# Antibody Fv variants against bovine ABR

The site on bovine active breakpoint cluster region-related protein (ABR) posed a mixed chemical problem. Hydrophobic side chains lay among acidic and basic ones, so an antibody Fv had to cover greasy surface while finding partners for any charges it shielded from water.

Target sequence: VKISVVTKRERSKVPYIVRQCVEEVEKRGIEEVGIYRISGVATDIQALKAVFDANNKDILLMLSDMDINAIAGTLKLYFRELPEPLLTDRLYPAFMEGIALSDPAAKENCMMHLLRSLPDPNLITFLFLLEHLKRVAEKEPVNKMSLHNLATVFGPTLLRPSEVESKAHLTSAADIWSHDVMAQVQVLLYYLQHPPISF

Starting Fv: VH: EVQLVQSGGGLVKPGGSLRLSCAASGFTFSSYFMNWVRQAPGKGLEWVSYISYRGSYTDYADSVKGRFTISRDNAKNSLYLQMNSLRAEDTAVYYCARELTPYTFYEAFDIWGQGTMVTVSS VL: DIQMTQSPSSVSASIGDRVTITCRASQSITSYLNWYQQKPGKAPKLLIYAASSLQSGVPSRFSGSGSGTYFTLTISSLQAEDFAVYFCQQYYSIPSTFGGGTKVDIK

The predicted pose of the binder on its target:
Amino acid sequence: VKISVVTKRERSKVPYIVRQCVEEVEKRGIEEVGIYRISGVATDIQALKAVFDANNKDILLMLSDMDINAIAGTLKLYFRELPEPLLTDRLYPAFMEGIALSDPAAKENCMMHLLRSLPDPNLITFLFLLEHLKRVAEKEPVNKMSLHNLATVFGPTLLRPSEVESKAHLTSAADIWSHDVMAQVQVLLYYLQHPPISF
Amino acid sequence: EVQLVQSGGGLVKPGGSLRLSCAASGFTFSSYFMNWVRQAPGKGLEWVSYISYRGSYTDYADSVKGRFTISRDNAKNSLYLQMNSLRAEDTAVYYCARELTPYTFYEAFDIWGQGTMVTVSS
Amino acid sequence: DIQMTQSPSSVSASIGDRVTITCRASQSITSYLNWYQQKPGKAPKLLIYAASSLQSGVPSRFSGSGSGTYFTLTISSLQAEDFAVYFCQQYYSIPSTFGGGTKVDIK
Repeated sequence: VKISVVTKRERSKVPYIVRQCVEEVEKRGIEEVGIYRISGVATDIQALKAVFDANNKDILLMLSDMDINAIAGTLKLYFRELPEPLLTDRLYPAFMEGIALSDPAAKENCMMHLLRSLPDPNLITFLFLLEHLKRVAEKEPVNKMSLHNLATVFGPTLLRPSEVESKAHLTSAADIWSHDVMAQVQVLLYYLQHPPISF
Repeated sequence: EVQLVQSGGGLVKPGGSLRLSCAASGFTFSSYFMNWVRQAPGKGLEWVSYISYRGSYTDYADSVKGRFTISRDNAKNSLYLQMNSLRAEDTAVYYCARELTPYTFYEAFDIWGQGTMVTVSS
Repeated sequence: DIQMTQSPSSVSASIGDRVTITCRASQSITSYLNWYQQKPGKAPKLLIYAASSLQSGVPSRFSGSGSGTYFTLTISSLQAEDFAVYFCQQYYSIPSTFGGGTKVDIK
């Protein structure tokens, strides 16, 4: 289900699954070594996602008892399973061109314009996640998660080409594919290092 | 100086209409969610409506839904509340309010207009 | 809708007193609670956001605590300028709702 449909149905600015998972990670997981890098138990992740999908009545109780790596895994799974990536597949070519710009001022103008081009639910949710990831990285001495580590985990999850784009890009396989993944990571890293001041 | 300056209030008969305005200065208006909050005389605060950065998202208190319309004009740094089919219970001071910085998402109202009185009376 | 219940509805206190105001939510709102001060004829002023974070420019004698369904605003040493009405606000779900207010008067 598209993020815009979820937020409209919930009367929320950020999907409850995203908000609740982030809050629990900030409460109990901010000092967890390898948070977001370590996989939670798959059956716990599926159980939590099913509770979010079906009924939110008891979700806070379930969150308080759940392994924190399963909560982090549920958040990652939510973004991976979106029918369109958070940063949208329509804007994917523009993000890839923008991150490749060499002039710092031109890059900043382009990258901020791209954020303004996102639908509001996508933009709001991205900024919410971005602030959370920055707070996680502030605790790197304890949790061992740098900005680069977090960008590696979330970059390809939030920014993906469409199925059509992916098939069109199959010409010289490994090197081109590796550069796309590195660029996806660099896009998220850019925003983590240069947080938006104004829109 | 960061400011929200309001206008457009007054006395109106039941069933009538008014349009409230809120002019922003001293900050990048288009980067903030904006809200209307009202306060009946001698009473507490009631959230009325919000509008997203570009106006694509709006929501309303059930008591005003279908009668009030929030809008914004980012080129004019202005927020509006169109109030139709007014009732006596809509009598209140109406405040426009800015949400605290967009990337913290605490939905706190850190800058308020001075308030505009709307009186609905026959 | 989430109902916010403030107590007491009013309190009389002397300059220098410690004043505590309580806000209770009808369901858990985690830490999604703000506190405001309102003086007669004026717009509300934000004091505390996210239950416990002090807004810039607000004196350190104001503090907030709590999570879940119970929250407190504390004025550690009441000053003359603190006589006002105080409101809590939940922003966990729409519609955002406010408590009924607590009036702090000089004794």

All structures and changes in binding were computed, and none was checked by experiment. Numbering is sequential along each chain; binder residues are marked VH or VL, and unmarked residues belong to ABR.

In the starting model, CDR-H2 surrounded D120 with polar groups, VH D59 and VH E99 formed salt bridges with R11 and K13, and CDR-L1 hydrogen-bonded to E23. Each design was built on the current lead, initially this Fv, and compared with it.

## Design 1: VH Y103R and VL S96F

Mutating VH Y to R at position 103 and VL S to F at position 96 was predicted to be neutral. The tyrosine had rested against P196 and I197, whereas the arginine only grazed E131 and R135. VL position 96 made no lasting contact with either side chain. Neither mutation was kept.

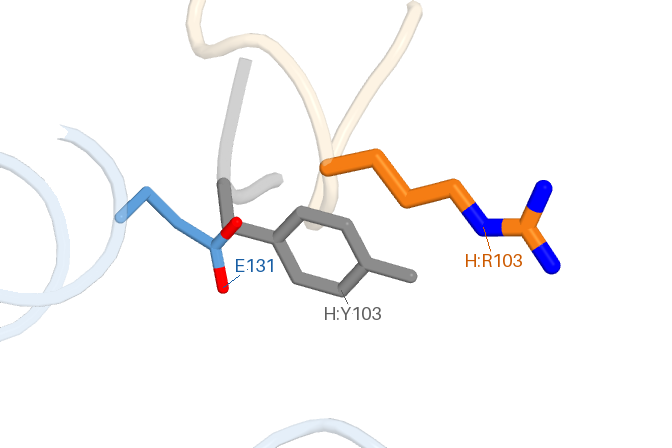
VH Y103R near E131, with the old binder laid onto the new pose (old side chain gray, new orange, target residues blue). Dashes in these pictures mark polar contacts in a single prediction; the text goes by what most predictions agree on, which may be fewer bonds.

## Design 2: VH F105Y and VL S96Y

With VH F to Y at position 105 and VL S to Y at position 96, predicted affinity rose. The VH ring moved from L127 and F128 to K13 and I124, while VL Y96 made a hydrogen bond to K13 that serine had lacked. Tyrosine plausibly offered both reach and a hydroxyl there, although neither mutation was tested alone. The pair became the current lead.

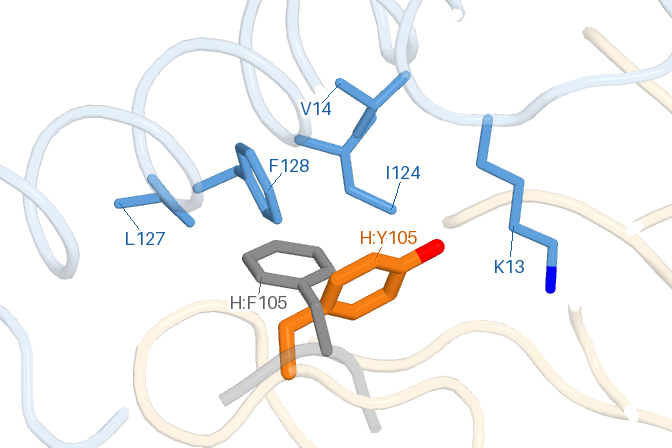
VH F105Y with K13, V14, I124, L127 and F128.

## Design 3: VH S31Y and VL T30G

Computed binding held level after VH S to Y at position 31 and VL T to G at position 30. The VH mutation exchanged contacts with F199 for a hydrogen bond to R116 and packing against R116 and I197. The glycine lost threonine's hydrogen bond to E23, and CDR-H2 lost backbone bonds to D120. Gains and losses may have cancelled, and the current lead stood.

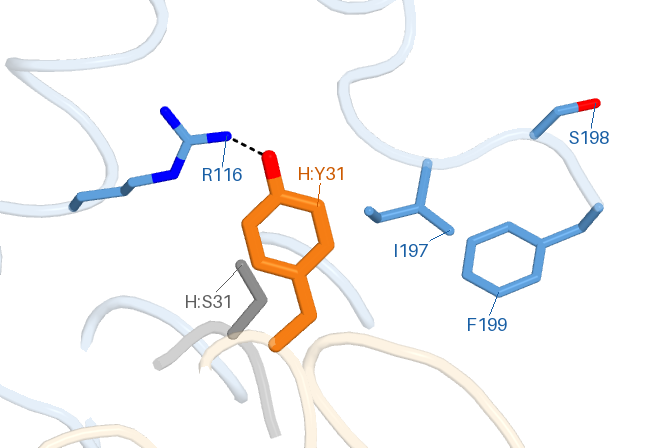
VH S31Y with R116, I197, S198 and F199.

## Design 4: VH Y105F and VL T30L

VH Y to F at position 105, paired with VL T to L at position 30, was predicted to be tolerated without gain. Phenylalanine still lay against K13 and I124 and added V14. Leucine replaced the hydrogen bond to E23 with packing against Q20, E23 and L60. Neither hydroxyl seemed essential in this combination, which was not carried forward.

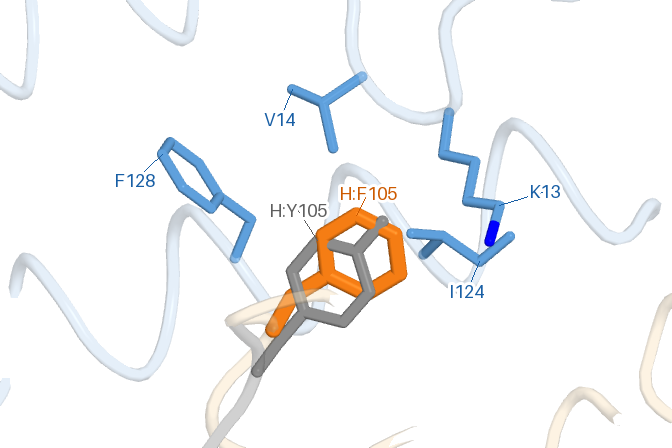
VH Y105F with K13, V14, I124 and F128.

## Design 5: VH Y105F and VL I94D

Combining VH Y to F at position 105 with VL I to D at position 94 was predicted to be severely damaging. VL I94 had leaned against R11, but the new complex could not be modelled reliably, so no contacts explained the drop. Design 4 cast some suspicion on the aspartate without isolating it. Placing an acid near R11 was no assurance of a salt bridge, and the pair was dropped.

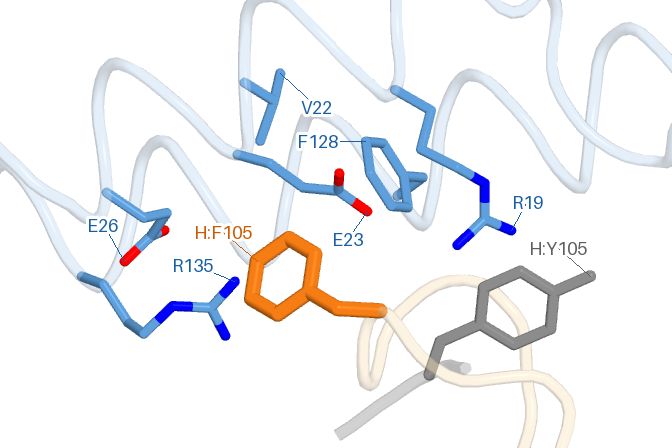
VH Y105F, with the old binder laid onto the new pose, beside R19, V22, E23, E26, F128 and R135.

## Design 6: VH Y103S and VL T30S

The predicted effect of VH Y to S at position 103 with VL T to S at position 30 was positive. VL S30 preserved the hydrogen bond to E23. VH S103 only brushed E131 and P196, giving up tyrosine's packing and hydrogen bonds at P196 and I197. These contacts did not explain the improvement, but both serines entered the current lead.

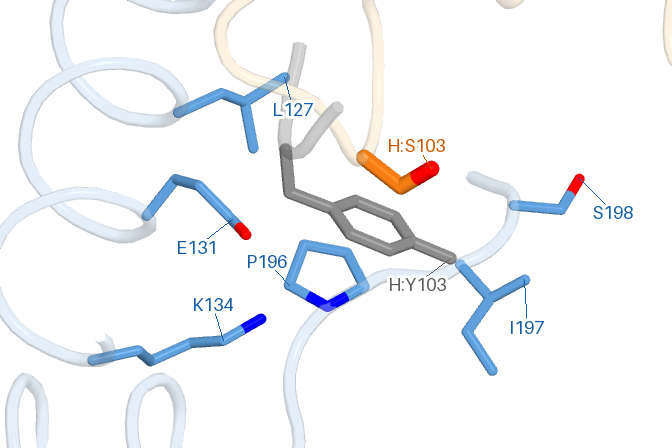
VH Y103S with L127, E131, K134, P196, I197 and S198.

## Design 7: VH T104N

Changing VH T to N at position 104 left predicted affinity about the same. Neither polar side chain engaged ABR steadily. Nearby contacts shifted, with VH P102 trading F199 for I124, and the mutation was not retained.

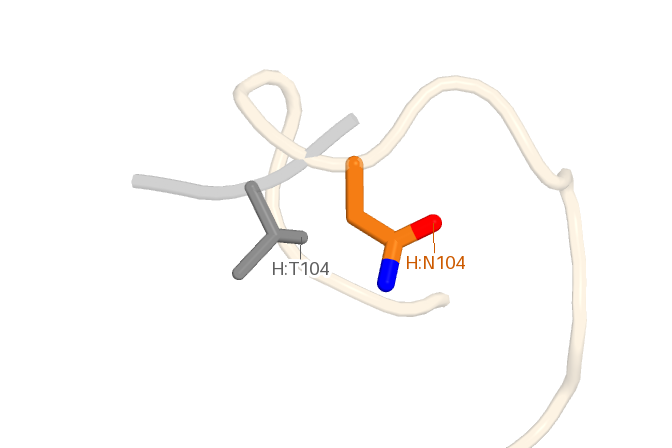
VH T104N, with no target residue close enough to draw.

## Design 8: VH T104G

VH T to G at position 104 was predicted to be strongly beneficial. Threonine had made no stable contact and glycine scarcely reached F128, but neighbouring VH S103 now packed against L127 and hydrogen-bonded to E131. Glycine permits backbone angles that are harder for threonine or asparagine, so it may have let CDR-H3 settle against the helix. This became the current lead.

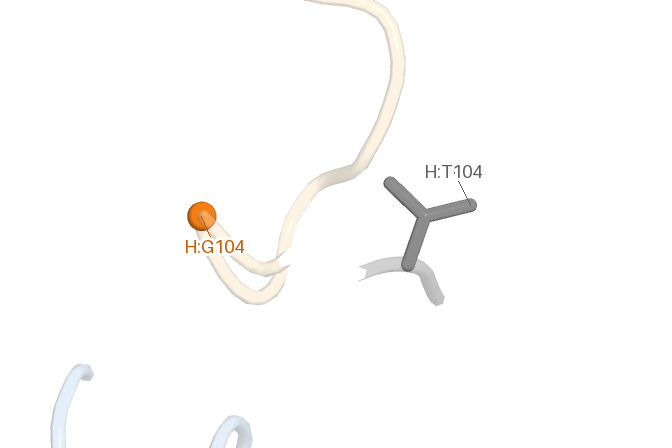
VH T104G, with the old binder laid onto the new pose and no target residue near enough to draw.

## Design 9: VH Y105V

The predicted effect of VH Y to V at position 105 was neutral. By now the tyrosine occupied a different spot, lying against V22, F128, E131, H132 and R135 and hydrogen-bonding to E26. Valine retained only F128 and E131, suggesting that the wider contacts added little net benefit. The current lead kept its tyrosine.

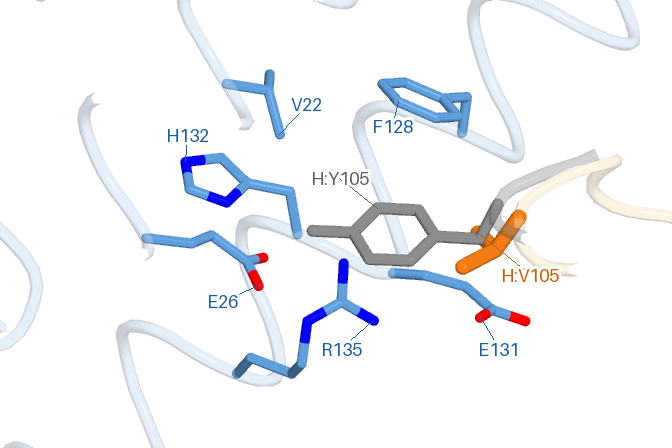
VH Y105V with V22, E26, F128, E131, H132 and R135.

## Design 10: VH F33T

Computed binding went down sharply with VH F to T at position 33. The CDR-H1 ring had spanned K13 and I124, whereas threonine hardly reached K13, and VH S31 also lost its hold on F199. A short, branched side chain probably could not cover the hydrocarbon surface of the lysine and isoleucine. The mutation was discarded.

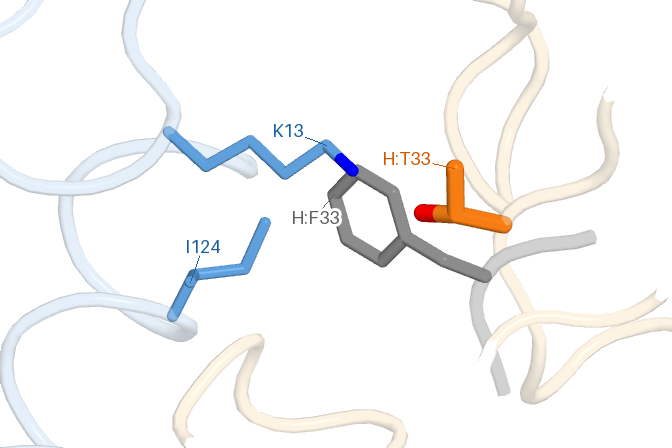
VH F33T with K13 and I124.

## Design 11: VH F33Y

Mutating VH F to Y at position 33 was predicted to be advantageous. Tyrosine preserved the packing against K13 and I124, and the backbone of VH Y53 gained a hydrogen bond to D120. Alongside design 10, this suggested a need for an aromatic ring. The hydroxyl had no evident target partner, so its benefit may have been indirect. The mutation joined the current lead.

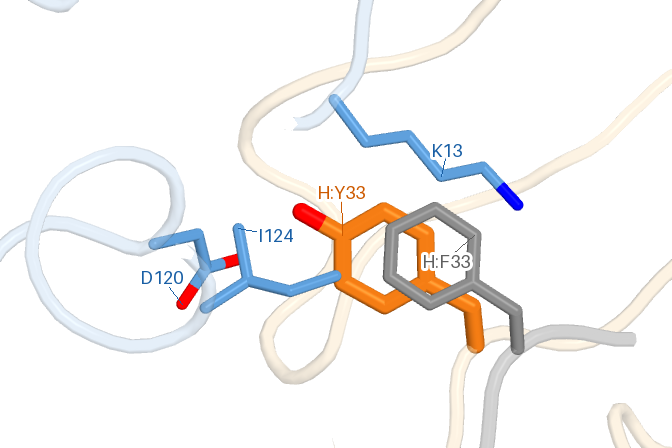
VH F33Y with K13, D120 and I124.

## Design 12: VH G104I and VH Y105A

Predicted affinity fell slightly with VH G to I at position 104 and VH Y to A at position 105. Isoleucine covered I124, L127 and F128, while alanine kept only F128 among tyrosine's partners. VH S103 lost the contacts with L127 and E131 that had appeared with glycine. The added hydrophobic packing may have partly offset these losses, but the pair was not kept.

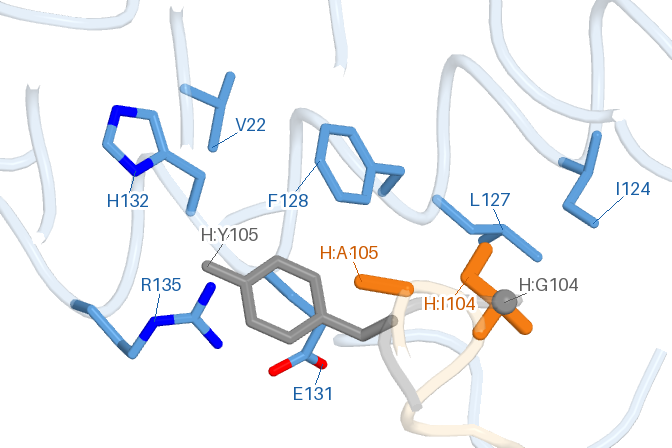
VH G104I and VH Y105A with V22, I124, L127, F128, E131, H132 and R135.

## Design 13: VH S52D

VH S to D at position 52 was predicted to be highly deleterious. The serine had sat against D120 and hydrogen-bonded to it, while the mutant gave no trustworthy structure. A likely cause was that aspartate replaced a hydrogen-bond donor with a negative charge beside another carboxylate. The serine stayed.

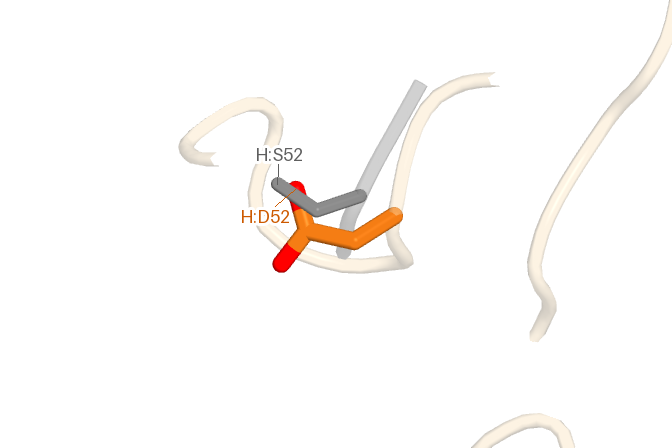
VH S52D, with the old binder laid onto the new pose and no target residue near enough to draw.

## Design 14: VL I94Y

After VL I to Y at position 94, computed binding was essentially unchanged. Tyrosine maintained the packing against R11 and added a hydrogen bond to K13. That lysine already had VH E99 and VL Y96 as polar partners, so another may have been worth little. The mutation was not adopted.

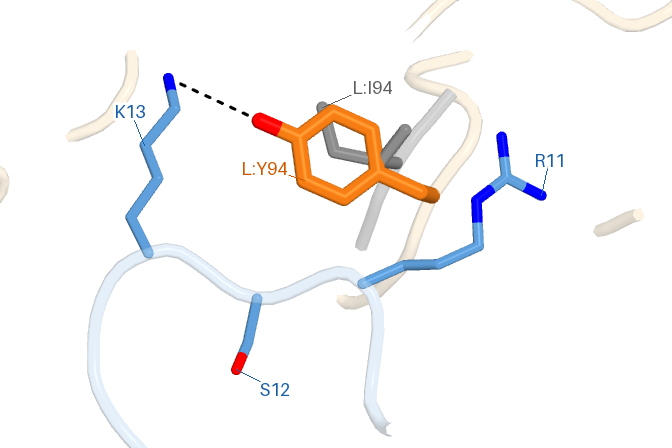
VL I94Y with R11, S12 and K13.

## The final Fv

Design 11 was the best overall, with predicted binding far above that of the start. It carried VH F33Y, VH Y103S, VH T104G, VH F105Y, VL T30S and VL S96Y, and its interface was modelled with confidence.

Final Fv: VH: EVQLVQSGGGLVKPGGSLRLSCAASGFTFSSYYMNWVRQAPGKGLEWVSYISYRGSYTDYADSVKGRFTISRDNAKNSLYLQMNSLRAEDTAVYYCARELTPSGYYEAFDIWGQGTMVTVSS VL: DIQMTQSPSSVSASIGDRVTITCRASQSISSYLNWYQQKPGKAPKLLIYAASSLQSGVPSRFSGSGSGTYFTLTISSLQAEDFAVYFCQQYYSIPYTFGGGTKVDIK

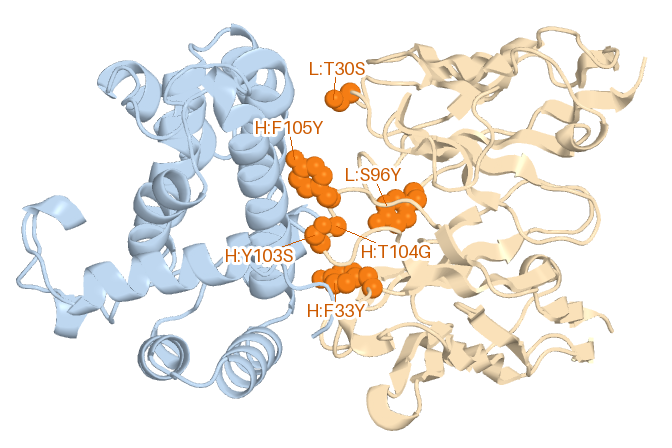
The whole final complex, with ABR pale blue, the Fv pale orange and side chains that differ from the start as orange spheres.

## What ABR wanted from a binder

The predictions favored complementary partners for the target's charges. VH S52, VH R54 and VH S56 surrounded D120, and VH D59 paired with R11. VH E99 and VL Y96 met K13, while VL S30 and VL Y32 hydrogen-bonded to E23.

The clearest predicted preferences were an aromatic ring at VH position 33, ideally tyrosine, over K13 and I124, and glycine at VH position 104. Serines at VH position 103 and VL position 30 were favored as a pair, as were tyrosines at VH position 105 and VL position 96. There was latitude at VH position 105, which also accepted valine, and at VL position 94, where isoleucine or tyrosine could lie against R11.

The predictions argued against an acid at VH position 52, a small residue such as threonine at VH position 33 and, less certainly, aspartate at VL position 94. Extra contacts alone were a poor guide to computed binding.